An asparagine on one helix of the target, a DUF1367 family protein from Comamonas, offers a polar amide beside a patch of alanine, leucine and other nonpolar side chains. A nanobody of 113 residues is modelled against this surface. All structures and binding effects described here come from computation and, however plausible, have not been measured.

Target sequence: MAGIQIVRNPSVQASPADRDVAMRVLLGHIDGLGEDNRKSWRRFLRRLLALEPGGIVEINTKQARLGWYHRKHMALELAFFNTQDKFPQFDRFRDWLKLGAGHVDWVPTINGMVPLPKSTSYSSMEQGEMERFHGHFVDFMRTDYAGTTLWPHLSQTQRIDMVEGILGGFDE

Starting nanobody: QVQLQESGGGLVQPGGSLRLSCAASGTLASIKMMGWYRQAPGKERELVASITRSGRTVYAESVEGRFTISRDNVKNTLYLQMNSLKPEDTAMYYCRDFFSSSWGQGTQVTVSS

Here is the predicted structure of the unmutated complex.
Amino acid sequence: MAGIQIVRNPSVQASPADRDVAMRVLLGHIDGLGEDNRKSWRRFLRRLLALEPGGIVEINTKQARLGWYHRKHMALELAFFNTQDKFPQFDRFRDWLKLGAGHVDWVPTINGMVPLPKSTSYSSMEQGEMERFHGHFVDFMRTDYAGTTLWPHLSQTQRIDMVEGILGGFDE
Amino acid sequence: QVQLQESGGGLVQPGGSLRLSCAASGTLASIKMMGWYRQAPGKERELVASITRSGRTVYAESVEGRFTISRDNVKNTLYLQMNSLKPEDTAMYYCRDFFSSSWGQGTQVTVSS
Repeated sequence: MAGIQIVRNPSVQASPADRDVAMRVLLGHIDGLGEDNRKSWRRFLRRLLALEPGGIVEINTKQARLGWYHRKHMALELAFFNTQDKFPQFDRFRDWLKLGAGHVDWVPTINGMVPLPKSTSYSSMEQGEMERFHGHFVDFMRTDYAGTTLWPHLSQTQRIDMVEGILGGFDE
Repeated sequence: QVQLQESGGGLVQPGGSLRLSCAASGTLASIKMMGWYRQAPGKERELVASITRSGRTVYAESVEGRFTISRDNVKNTLYLQMNSLKPEDTAMYYCRDFFSSSWGQGTQVTVSS
């Protein structure tokens, strides 16, 4: 969104020792997630601390909204998996739901096109793609087929209550 | 993370009652959905009952009308009231937070004929 403009105070000097201490303290508490992000974060901090007096930097951040959305979706998948007995393994459950939600790659075979569940990690999805997949996932979990598959020993009314109870867990 | 500890199991005669408790190490009110599973020797695990934070409940048909799930956020405890117990209810009973991967150690319920 809008950038934050920051300026090096021209009236203040930071010694090399002060800069080293600041780097040590910051990296002791806040660092990049994973090796590539650690390199980028450390490079950014070095540039920030090396600004010339009166130097201006604009900072733009990507929002945490995408991360929250992915975590919400993952938590819902886990809750559906934990309440059902059809799939003993999470990976098989996830393949099944991707097929149901249409989150597939179409692959040509001798017998025509066959859908395979996508293997792309959720964390690599753009916000819009994740939102569309989530919507299809919700629609699929609300089908009679999904409820009957996951909880064959519940009544139809209780299957609906289960689905809506899980989906509503983040709206409380 | 949040630890769940079951208690209240034991030996009971057919037709008897037991009340299972599940204490949470964290705040129970933060847990979106919880419930009870059971597993008898040599059988698959089966969902017994679930309850959401708002109080929506689901019961397996085999226990509906006999078992009641409830949660007390003040005491930070999930309960399963089991009435009219049958030998078929003999199993290890596990409390679960359905939005986590953690399992409790379980509490044994034995209904002897």

Residues are numbered sequentially along each chain, without an antibody numbering scheme. The asparagine is the target's N82, and it faces the nanobody's CDR3, while CDR1 and CDR2 lie along the target's helix from Q158 to G169. Each round mutates the parent sequence, meaning the best design up to that point, and is judged against it.

## Round 1: S100L

S100 in the nanobody's CDR3 makes a backbone hydrogen bond to the target's N82. With leucine in its place, the design is predicted to bind more weakly, so the parent stays.

L100 keeps that bond, which needs no particular side chain. Elsewhere, the nanobody's R96 gains a hydrogen bond to the N82 backbone, but its R56 loses a salt bridge with the target's D161. The larger side chain may shift the fit at some cost to CDR2.

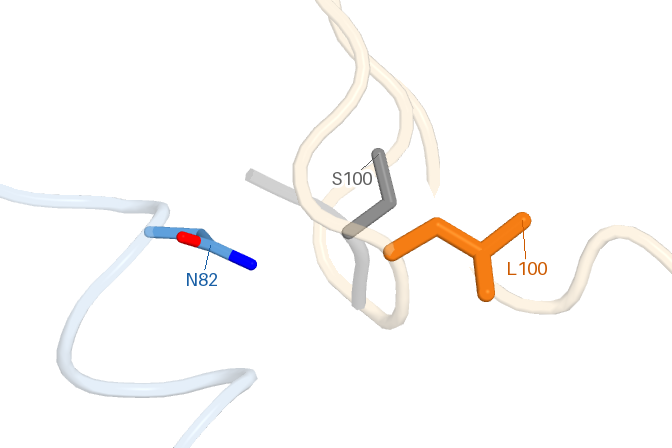
S100L near the target's N82, with the old binder laid onto the new pose and the old side chain in gray, the new one in orange and target residues in blue. In every panel, a dashed line is a polar contact in that particular model; a bond that most other predictions lack is treated as absent in the text.

## Round 2: M33Q/S100E/S101R

M33 in CDR1 rests against the target's I166. In CDR3, S100 has its backbone bond to N82 and S101 grazes L78. Together the mutations are predicted to be strongly deleterious, and they are discarded.

The variant cannot be placed reliably on the target. Glutamine brings a polar amide to a hydrophobic contact, and CDR3 acquires long, charged side chains; either could be responsible.

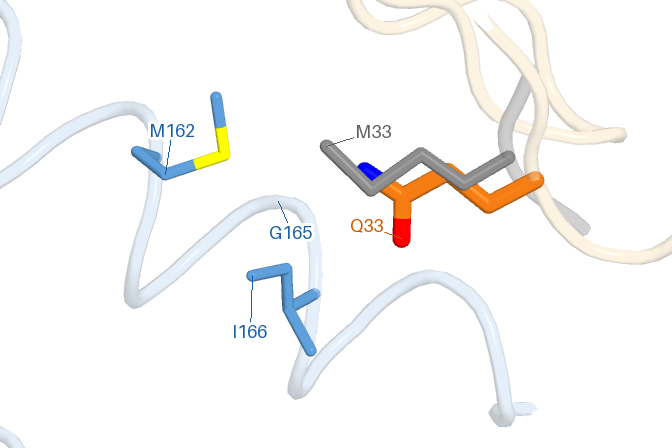
M33Q with the target's M162, G165 and I166.

## Round 3: S50T

S50 in CDR2 only just reaches the target's M162. The threonine variant is predicted to bind more tightly and becomes the parent sequence.

T50 now sits against M162. Threonine keeps the hydroxyl and adds a methyl group, which probably fills a small gap beside the nonpolar methionine.

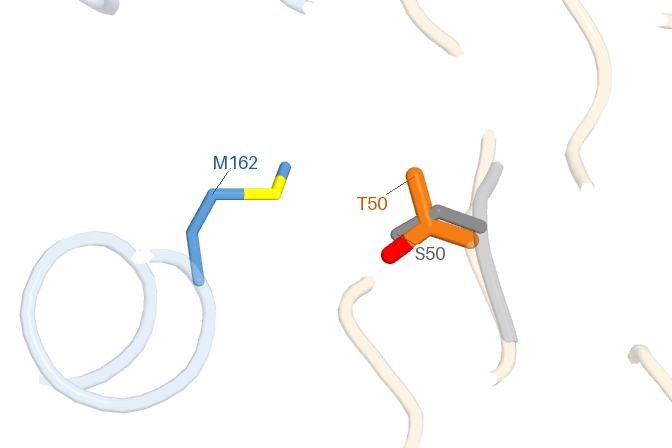
S50T with the target's M162.

## Round 4: V58T

V58 in CDR2 nestles among the target's L154, Q158, D161 and M162. When it becomes threonine, the modelled interaction gets much weaker, and valine is retained.

T58 keeps only the contact with D161. The two amino acids have nearly the same shape, so the likely cause is a hydroxyl replacing a methyl group in a snug, partly hydrophobic space.

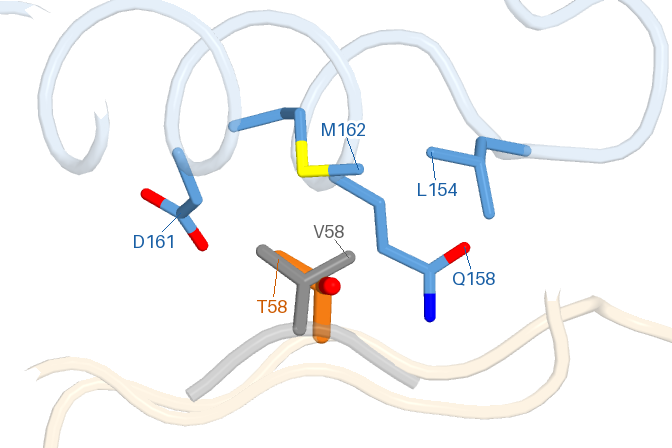
V58T with the target's L154, Q158, D161 and M162.

## Round 5: F99V

F99 in CDR3 lays its ring against the target's A75, L76, A79 and F170, bridging two segments of the chain. F99V is predicted to impair binding severely and is not kept.

No dependable model of the complex emerges. Valine is hydrophobic too, but it is probably too short to span the patch that the flat ring covers.

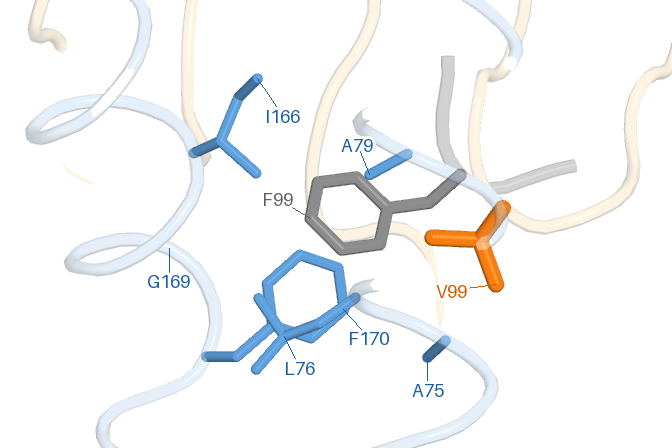
F99V with the target's A75, L76, A79, I166, G169 and F170.

## Round 6: Y59W/F99V/S101H

Y59 in CDR2 hydrogen-bonds through its backbone to the target's Q158. F99 covers the nonpolar patch, and S101 lightly brushes L78 and N82. This combination is a far poorer predicted binder, leaving the parent unchanged.

Its position on the target is uncertain. Since F99V alone has a similar effect, the round says little about W59 or H101.

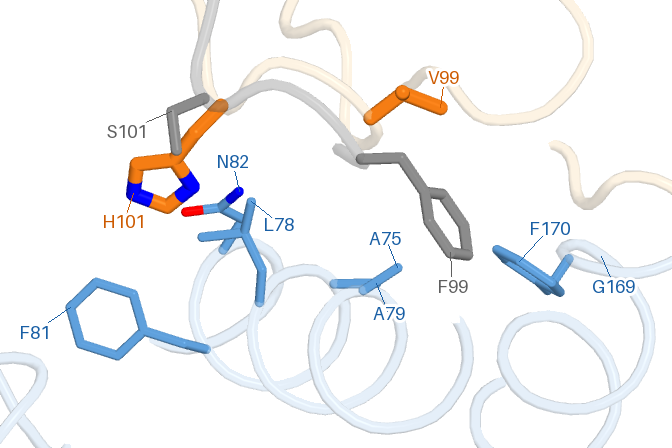
F99V and S101H, laid onto the earlier design's pose, near the target's A75, L78, A79, N82 and F170.

## Round 7: S100Y

In the current parent, S100 makes only glancing contact with the target's L78 and N82. Tyrosine here is predicted to be highly deleterious, so serine stays.

The model finds no convincing arrangement for the pair. Serine's sparse contacts do not explain so large a loss, although the leucine and tyrosine results both suggest that bulk beside F99 is unwelcome.

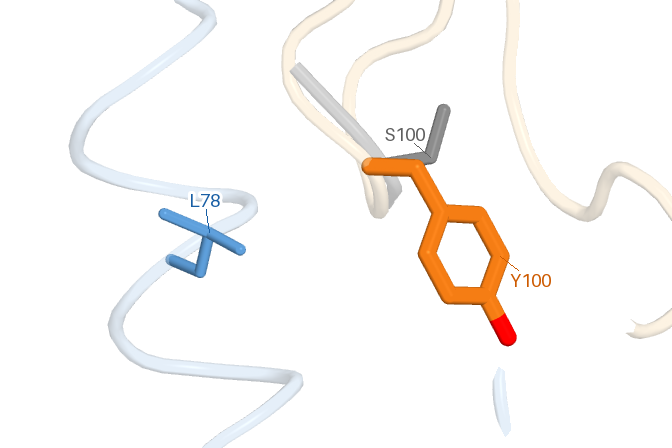
S100Y with the target's L78.

## Round 8: K32H/S54N/S101N

K32 in CDR1 lies across the target's G169 and F170. S54 in CDR2 skims E172, and S101 skims L78 and N82. The resulting design is predicted to bind much more weakly and is set aside.

Its binding mode is unresolved. Histidine may be a poor substitute for the long, flexible lysine, but its effect cannot be separated from those of the asparagines.

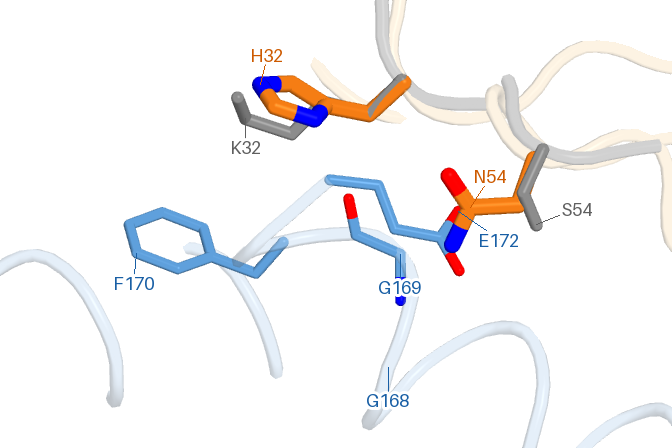
K32H and S54N, laid onto the earlier design's pose, near the target's G168, G169, F170 and E172.

## Round 9: R96N/F98Y/F99Q

All of these mutations fall in CDR3. R96 leans on the target's N82 and hydrogen-bonds to its side chain and backbone. F98 contacts N82 and T83, with a backbone bond to N82, and F99 occupies the nonpolar patch. The modelled interaction gets far weaker, and none of the mutations is carried forward.

The nanobody has no well-defined placement. A polar glutamine in place of the F99 ring is a plausible cause, though the other mutations may contribute.

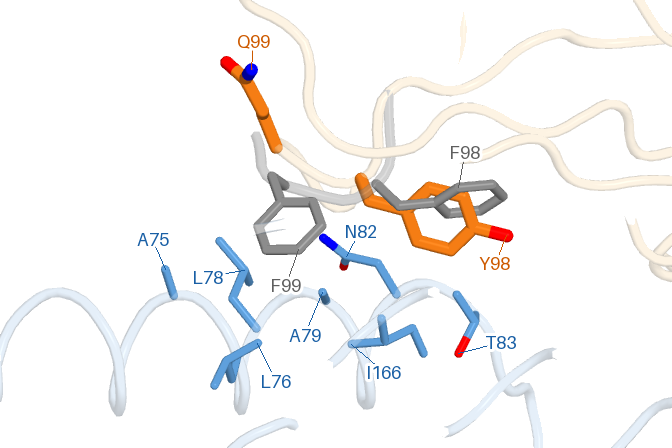
F98Y and F99Q, laid onto the earlier design's pose, near the target's A75, L76, A79, N82, T83 and I166.

## Round 10: S100P

Proline replaces S100, which lies at the fringe of the target's L78 and N82. The mutation is predicted to impair binding greatly, and the parent stands.

The modelled complex is unreliable. Proline restricts the backbone and lacks an amide hydrogen, so it may distort the loop that presents F98 and F99. Like the other substitutions here, it suggests that the loop suits a small, adaptable residue.

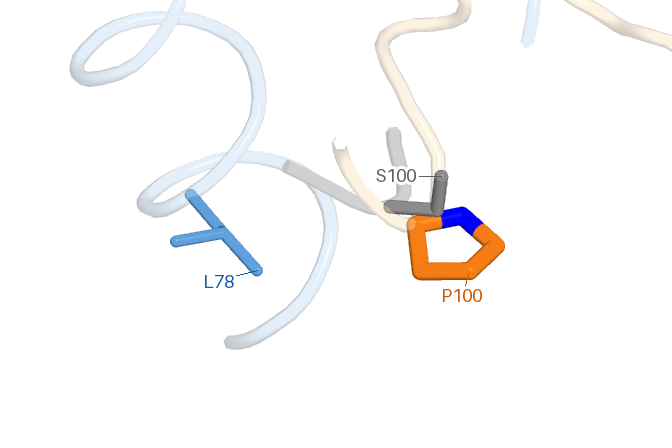
S100P with the target's L78.

## Round 11: T50F/R56H/F99I

T50 touches the target's M162, while R56 forms a salt bridge with D161 and lies against E164. F99 sits over A75, L76, A79 and F170. The variant is a much poorer predicted binder and is dropped.

No trustworthy docking results. Phenylalanine may crowd M162, the mostly uncharged histidine is unlikely to preserve the salt bridge, and isoleucine lacks the ring's breadth. None can be singled out.

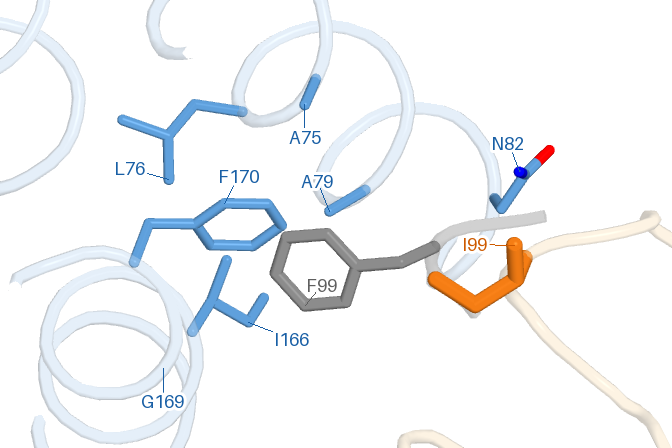
F99I with the target's A75, L76, A79, N82, I166, G169 and F170.

## Round 12: V58I

This mutation adds one carbon to V58, which is surrounded by the target's L154, Q158, D161 and M162. The design is predicted to bind far more weakly, so valine remains.

I58 still meets D161 and M162 but loses L154 and Q158. Taken with V58T, this suggests a space that is selective for size as well as nonpolar character.

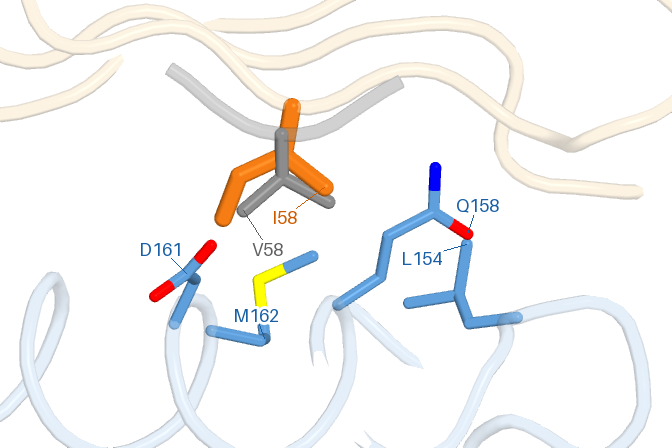
V58I with the target's L154, Q158, D161 and M162.

## Round 13: Y59K/R96I/S101T

Y59 makes its backbone bond to the target's Q158, R96 bonds to both the side chain and backbone of N82, and S101 lightly meets L78 and N82. The set is predicted to improve binding, and all of it enters the parent sequence alongside T50.

K59 preserves the backbone bond. I96 gives up arginine's hydrogen bonds and only grazes N82, while T101 now rests against N82 and hydrogen-bonds to it. Position 101 may be taking over part of arginine's role, but no single mutation can be credited.

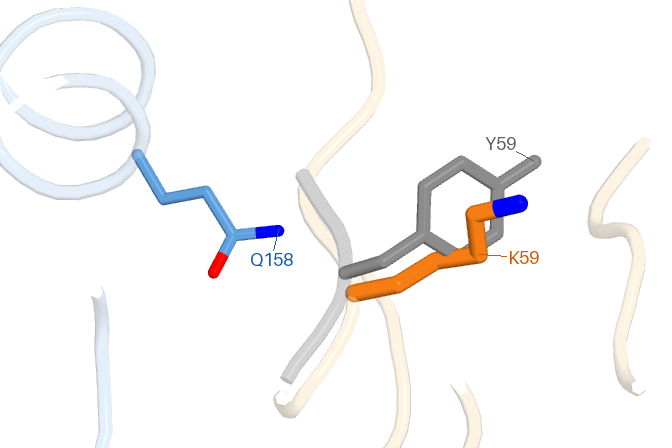
Y59K with the target's Q158.

## Round 14: T101S

T101, which contacts and hydrogen-bonds to the target's N82, reverts to serine. The change is predicted to be beneficial and is carried forward.

S101 keeps the hydrogen bond without the close packing, so the hydroxyl appears sufficient and the methyl may be a hindrance. The previous round's gain therefore does not require threonine: Y59K/R96I suffices as a pair, although the share of each remains unknown.

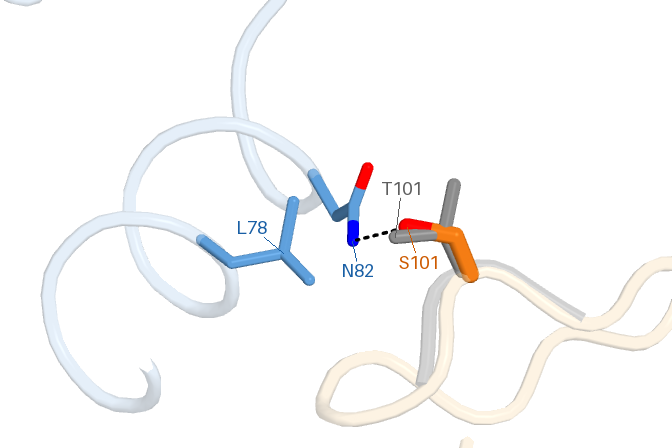
T101S with the target's L78 and N82.

## Round 15: T50S/F99W/S101N

T50 lies against the target's M162, F99 contacts A75, L76, A79, I166 and F170, and S101 hydrogen-bonds to N82. With these mutations the modelled interaction gets much weaker, and the parent is kept.

The variant settles into no credible binding geometry. T50S undoes an earlier predicted gain, tryptophan may be too large for the patch, and asparagine may not reproduce serine's bond. Their separate effects are unresolved.

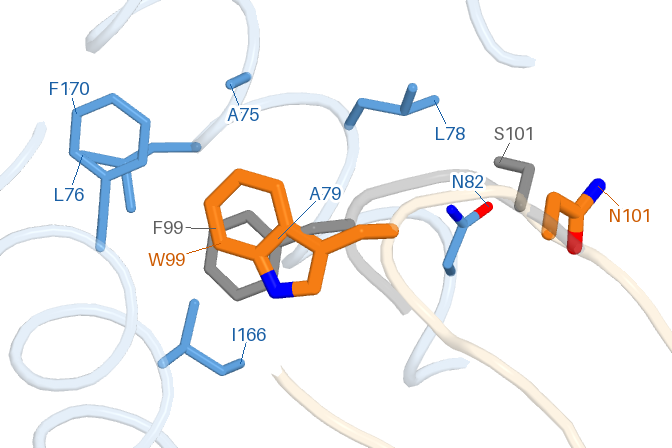
F99W and S101N with the target's A75, L76, L78, A79, N82, I166 and F170.

## What the target asks of a binder

The best design overall comes from round 14 and differs from the start by S50T/Y59K/R96I. It is predicted to bind much more tightly than the starting nanobody, and its interface is modelled with confidence.

Final nanobody: QVQLQESGGGLVQPGGSLRLSCAASGTLASIKMMGWYRQAPGKERELVATITRSGRTVKAESVEGRFTISRDNVKNTLYLQMNSLKPEDTAMYYCIDFFSSSWGQGTQVTVSS

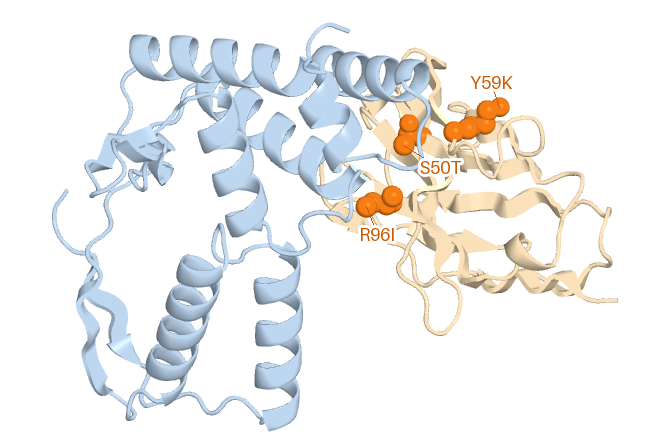
The final complex, with the target in pale blue, the nanobody in pale orange and the side chains that differ from the start as orange spheres.

The predictions favor closely fitted side chains at the nonpolar contacts: phenylalanine at nanobody position 99 over the target's A75, L76, A79, I166 and F170, valine at 58 beside L154 and M162, and threonine at 50 against M162. The nanobody's K32 and M33 extend this surface over the target's G169, F170 and I166, though neither is tested alone.

Around the target's N82, the favored arrangement is a backbone bond from F98, a serine hydroxyl at 101 and isoleucine at 96, the last accompanied by lysine at 59 in CDR2. Polar contacts complete the modelled interface: the nanobody's R56 and R45 pair with the target's D161 and D85, R53 and S54 bond to E172, and Y37 and E61 bond to the target's backbone.

The predictions argue against bulk or proline at nanobody position 100, and against a more polar or larger residue at 58. They also favor leaving F99 in place, since every variant that replaces it, alone or with other mutations, is a far poorer predicted binder.